User: Which surface does this minibinder cover on its target, the Holliday junction resolvase RecU from Bacillales?

Target: MYKGRAIAFEAKSTENPTRFDLKNIAHHQLDYLEKAEKMGAICFFLIEFSKDKSVFAVPLSVIQSHIRMSHQPKGKKSIPRADFDIYGHLVDQTERAPVDYLIHR

Starting binder: MLTPKEFAEKIAKALGNLEVVDASYDEEDDVLYFVLSKDGEYLNIVIVDSDNLETIERIFGIR

Reply: It covers an exposed strand edge and the neighbouring loops and helices. The binder's third strand pairs with the target's Arg5 to Phe9, extending the sheet. All structures and binding effects here are a model's predictions, not measurements. Each trial is compared with the reference, the best design so far.

User: How do glycine in place of Ala14 and phenylalanine in place of Leu43 look for binding?

Reply: Poor; predicted binding deteriorates. On the third strand, Phe43 keeps the target's Arg5 and adds Ile103, but contacts with its Tyr2 and Lys3 are lost elsewhere. Position 14 has no steady contact either way, though glycine may destabilize the binder's first helix.

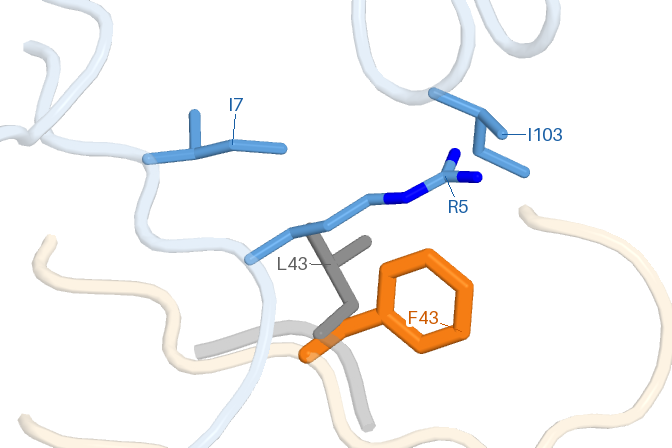
Phenylalanine in place of Leu43 near the target's Arg5, Ile7 and Ile103, with the old side chain gray, the new orange and target residues blue. These views use one predicted model apiece and draw its polar contacts as dashes; a bond that most other predictions lack is treated as absent in the text.

User: Do arginine in place of Lys13 and isoleucine in place of Tyr33 make the association less stable?

Reply: No, predicted stability is about the same. Position 13 stays off the interface. Isoleucine drops the second strand's hydrogen bond to the target's Tyr2 backbone, which suggests that bond is dispensable.

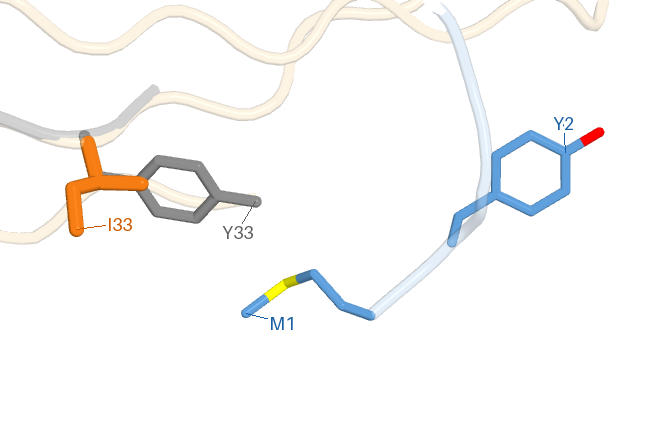
Isoleucine in place of Tyr33, with the target's Met1 and Tyr2.

User: Tighter or looser binding with phenylalanine in place of Leu15?

Reply: Neither, really, in the model. The ring extends from the first helix to the target's Ile7 while keeping Val99, but the extra hydrophobic contact brings no evident gain.

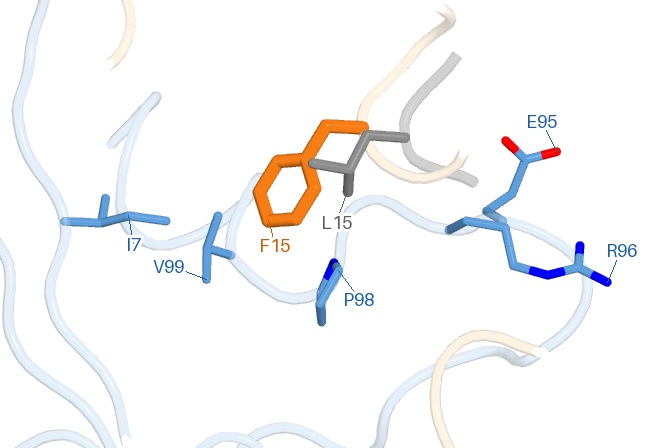
Phenylalanine in place of Leu15, with target residues including Ile7 and Val99.

User: True or false: isoleucine in place of Val46 and leucine in place of Phe60 would boost affinity.

Reply: True, predicted affinity goes up, and this becomes the reference. Ile46 keeps the backbone pairing with the target's Ile7 and Phe9 but loses Tyr32. Leu60, in the second helix, still touches the target's Phe9 and adds Leu102 and a backbone hydrogen bond to Val99. Leucine may seat that helix better, though neither substitution is tested alone.

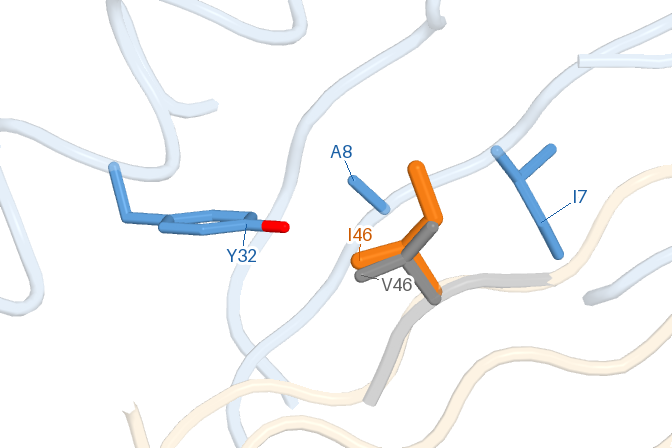
Isoleucine in place of Val46, with the target's Ile7, Ala8 and Tyr32.

User: Do arginine in place of Lys5 and leucine in place of Thr55 raise, lower or preserve binding?

Reply: They are predicted to preserve it. The binder's position 5 makes no steady contact. Thr55 only grazes the target's Ser13, whereas leucine lies against Ala11, Lys12, Ser13 and Glu48. The binder's Ile59 loses three of those partners, so the changes may cancel.

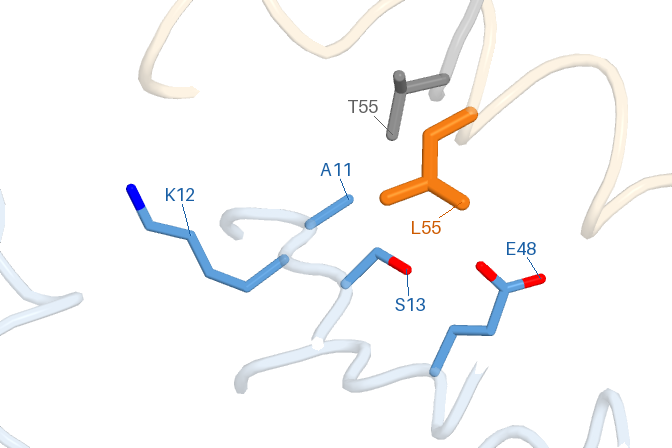
Leucine in place of Thr55, with the target's Ala11, Lys12, Ser13 and Glu48.

User: Do isoleucine in place of Thr55 and aspartate in place of Leu60 impair binding?

Reply: Yes, predicted binding is severely impaired. The model cannot place the binder reliably, so there are no new contacts to read. Putting a charge where leucine meets the target's hydrophobic Phe9 and Leu102 is the likely problem, though Ile55 may contribute.

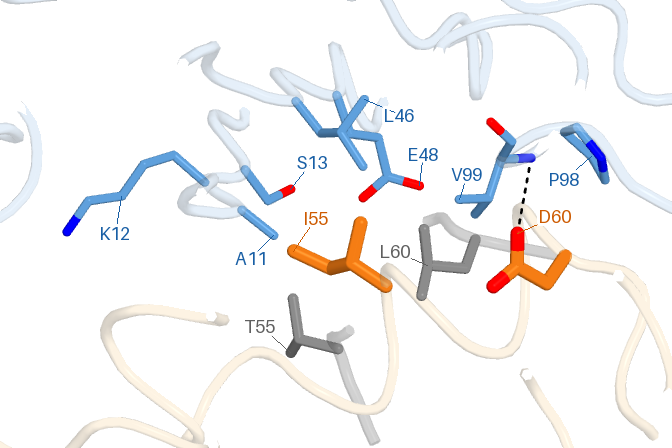
Aspartate in place of Leu60 and isoleucine in place of Thr55, with target residues including Ala11, Leu46 and Val99.

User: How do valine in place of Leu43 and valine in place of Ile46 look?

Reply: Poor; computed binding weakens. Val46 regains the target's Tyr32, but the shorter Val43 hardly reaches Arg5, and the binder's tail end loses contacts with the target's Val99 and Leu102. Either substitution could be responsible.

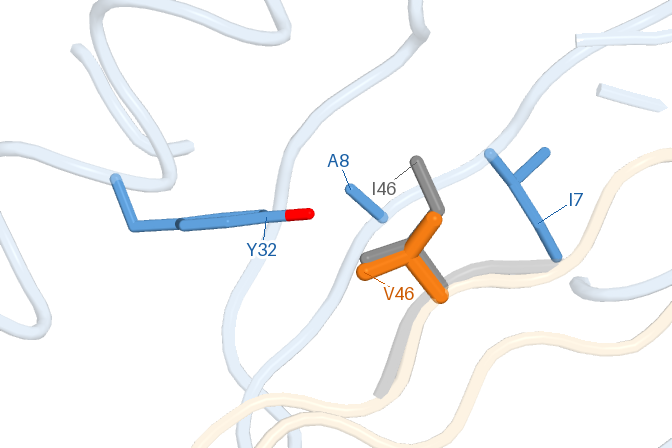
Valine in place of Ile46, with the target's Ile7, Ala8 and Tyr32.

User: Do threonine in place of Asn44 and glycine in place of Asp49 destabilize the association?

Reply: Yes, the modelled association is less stable. Thr44 keeps the strand pairing but loses asparagine's side-chain hydrogen bonds to the backbone of the target's Tyr2 and Arg5. In the following loop, glycine removes a salt bridge to the target's Lys12, along with a like-charge approach to Glu10.

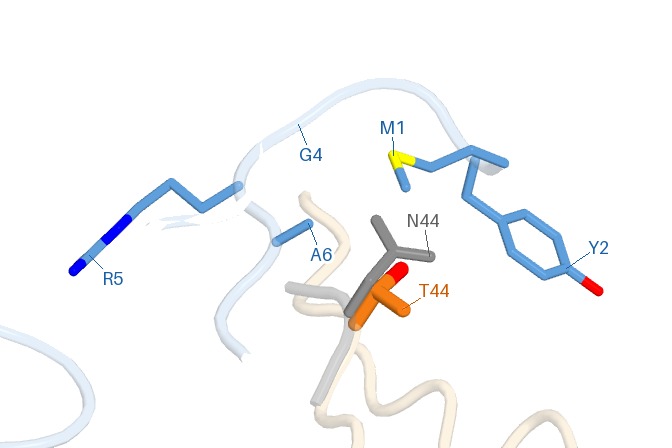
Threonine in place of Asn44, with target residues including Met1, Tyr2 and Arg5.

User: Tighter or looser with isoleucine in place of Phe34?

Reply: Tighter, by prediction, making this the reference. Neither side chain on this second strand steadily touches the target, so contacts don't explain it. Isoleucine favors strands and may suit the binder's own fold.

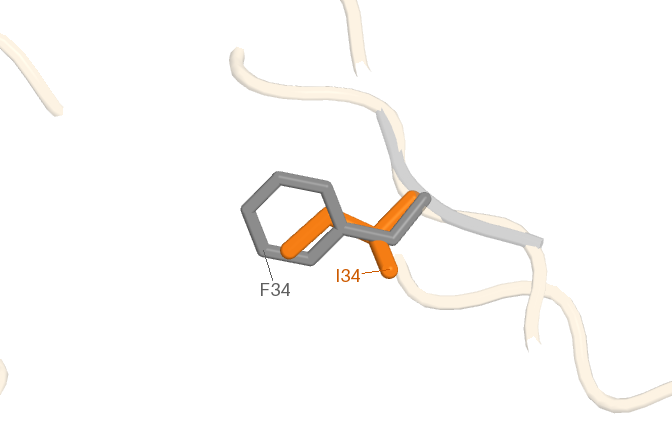
Isoleucine in place of Phe34, with no target residue close enough to draw.

User: True or false: alanine in place of Val31 and threonine in place of Tyr33 would boost affinity.

Reply: False; predicted affinity falls sharply. Ala31 still touches the target's Tyr32, but Thr33 loses Met1 and Tyr2, and the binder's Val21, Val35 and Tyr42 also lose Tyr2. Since isoleucine at 33 is tolerated in an earlier design, losing tyrosine is probably not the whole explanation; shrinking both side chains may undermine this face of the sheet.

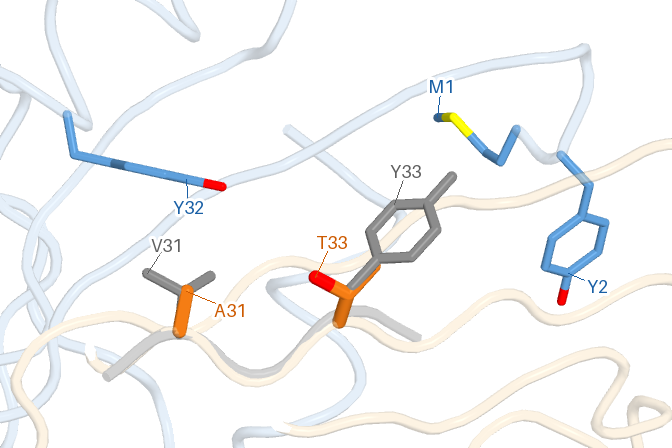
Alanine in place of Val31 and threonine in place of Tyr33, with the target's Met1, Tyr2 and Tyr32.

User: Do threonine in place of Asn44 and leucine in place of Thr55 raise, lower or preserve binding?

Reply: They lower it in the model. Leu55 only brushes the target's Ala11 and Ser13 here. Thr44 again loses Met1 and Tyr2, and the binder's surrounding residues also slip away from the target's Tyr2.

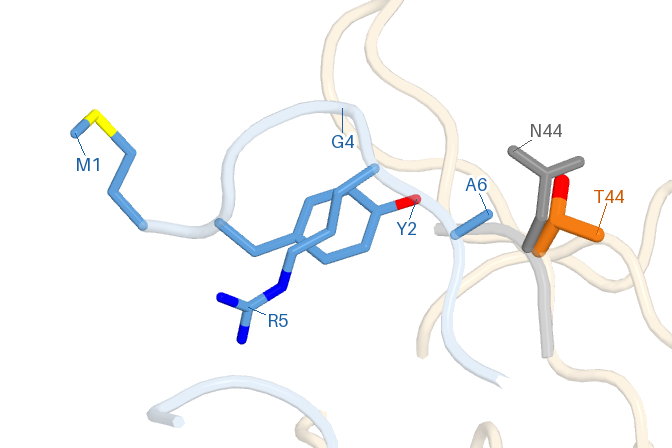
Threonine in place of Asn44, beside the target's Met1, Tyr2 and Ala6.

User: Does arginine in place of Lys5, alone, impair binding?

Reply: No; predicted binding is left intact. The substitution keeps a positive charge at a first-helix position with no steady target contact.

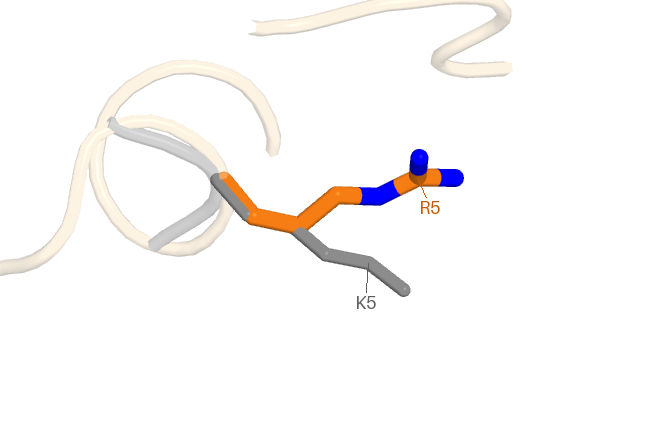
Arginine in place of Lys5, with no target residue near enough to show.

User: How do threonine in place of Asn44 and valine in place of Ile56 look?

Reply: Poor; expected binding declines. Either side chain at 56 merely skims the target's Ala11, while the hold on its Tyr2 loosens again, casting suspicion on Thr44.

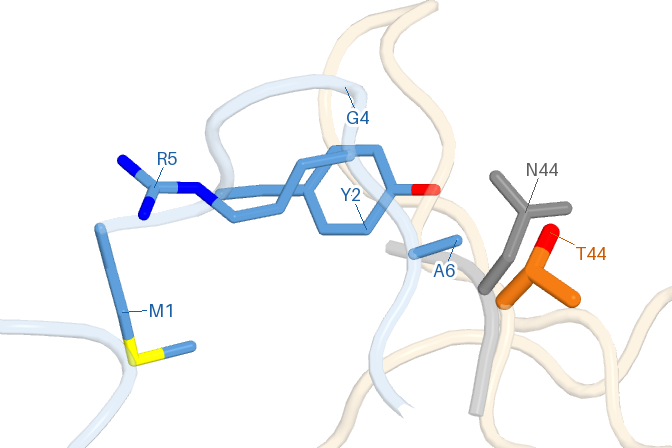
Threonine in place of Asn44, near the target's Tyr2, Gly4 and Arg5.

User: Does threonine in place of Asn44, by itself, make the association less stable?

Reply: Yes, predicted stability drops, which isolates this substitution. Backbone pairing with the target's Arg5 and Ile7 survives, but the side-chain hydrogen bonds and the contacts with Met1 and Tyr2 go. Threonine is apparently too short to replace an amide that pins the target's opening loop.

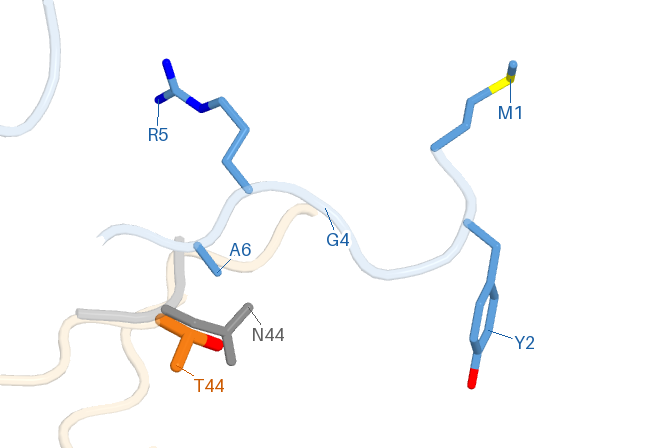
Threonine in place of Asn44, with the target's Met1, Tyr2, Arg5 and Ala6.

User: Tighter or looser with phenylalanine in place of Ile45 and methionine in place of Ile47?

Reply: Much looser, the model predicts. Both keep their target partners, Ile7 and Phe9 respectively, and Phe45 adds Ile103, yet the binder's tail end loses contacts with the target's Val99. The ring may crowd the interface, and losing two beta-branched residues may weaken the pairing strand.

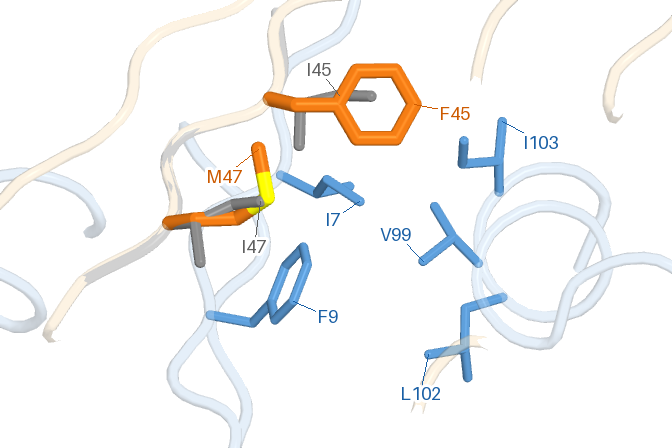
Phenylalanine in place of Ile45 and methionine in place of Ile47, with target residues including Ile7, Phe9 and Ile103.

User: True or false: alanine in place of Leu15 and asparagine in place of Gly61 would boost affinity.

Reply: True, computed affinity rises, and both carry forward. Ala15 gives up the target's Val99 but keeps Ile103. Where glycine barely meets the target, the loop residue Asn61 rests on its Pro98 and hydrogen-bonds to its Glu95 backbone. The binder's Leu43 gains the target's Ile7 and Ile103, though Leu60 loses Phe9 and its bond to Val99. Less bulk at 15 may let the binder settle closer, but the two effects can't be separated.

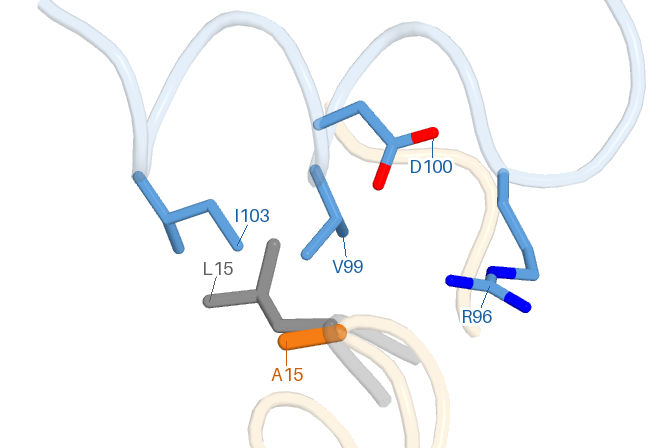
Alanine in place of Leu15, with target residues including Val99 and Ile103.

User: Which design is best overall?

Reply: That last one, with Ala15, Ile34, Ile46, Leu60 and Asn61. It is predicted to bind far better than the start, with a confidently modelled interface.

Final binder: MLTPKEFAEKIAKAAGNLEVVDASYDEEDDVLYIVLSKDGEYLNIIIVDSDNLETIERILNIR

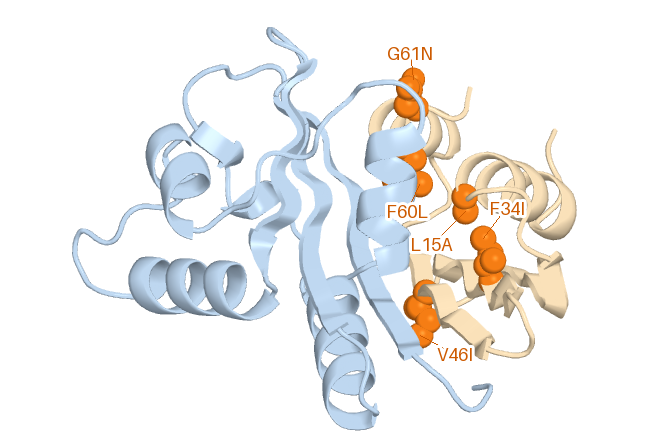
The whole final complex, with the target pale blue, the binder pale orange and side chains that differ from the start as orange spheres.

User: What does this target want from a binder?

Reply: The predictions favor a strand, binder positions 42 to 48, paired with the target's Arg5 to Phe9. The clearest side-chain preference is Asn44, whose amide bonds to the target's backbone. Around it they favor leucine at 43, isoleucines at 45 to 47, and enough hydrophobic bulk on the second strand to hold the target's Tyr2 and Tyr32.

Against the target's Glu95 to Ile103, the favored combination is small Ala15, aliphatic Leu60 and polar Asn61. Binder Asp49 and Arg58 form salt bridges with the target's Lys12 and Glu48, though their value is not isolated. Ile34 helps without direct contact.

The predictions argue against threonine at 44 and, from paired substitutions only, against a charge at 60, shrinking 31 and 33 together, or replacing both isoleucines at 45 and 47. Extra contacts from larger side chains do not by themselves improve predicted binding.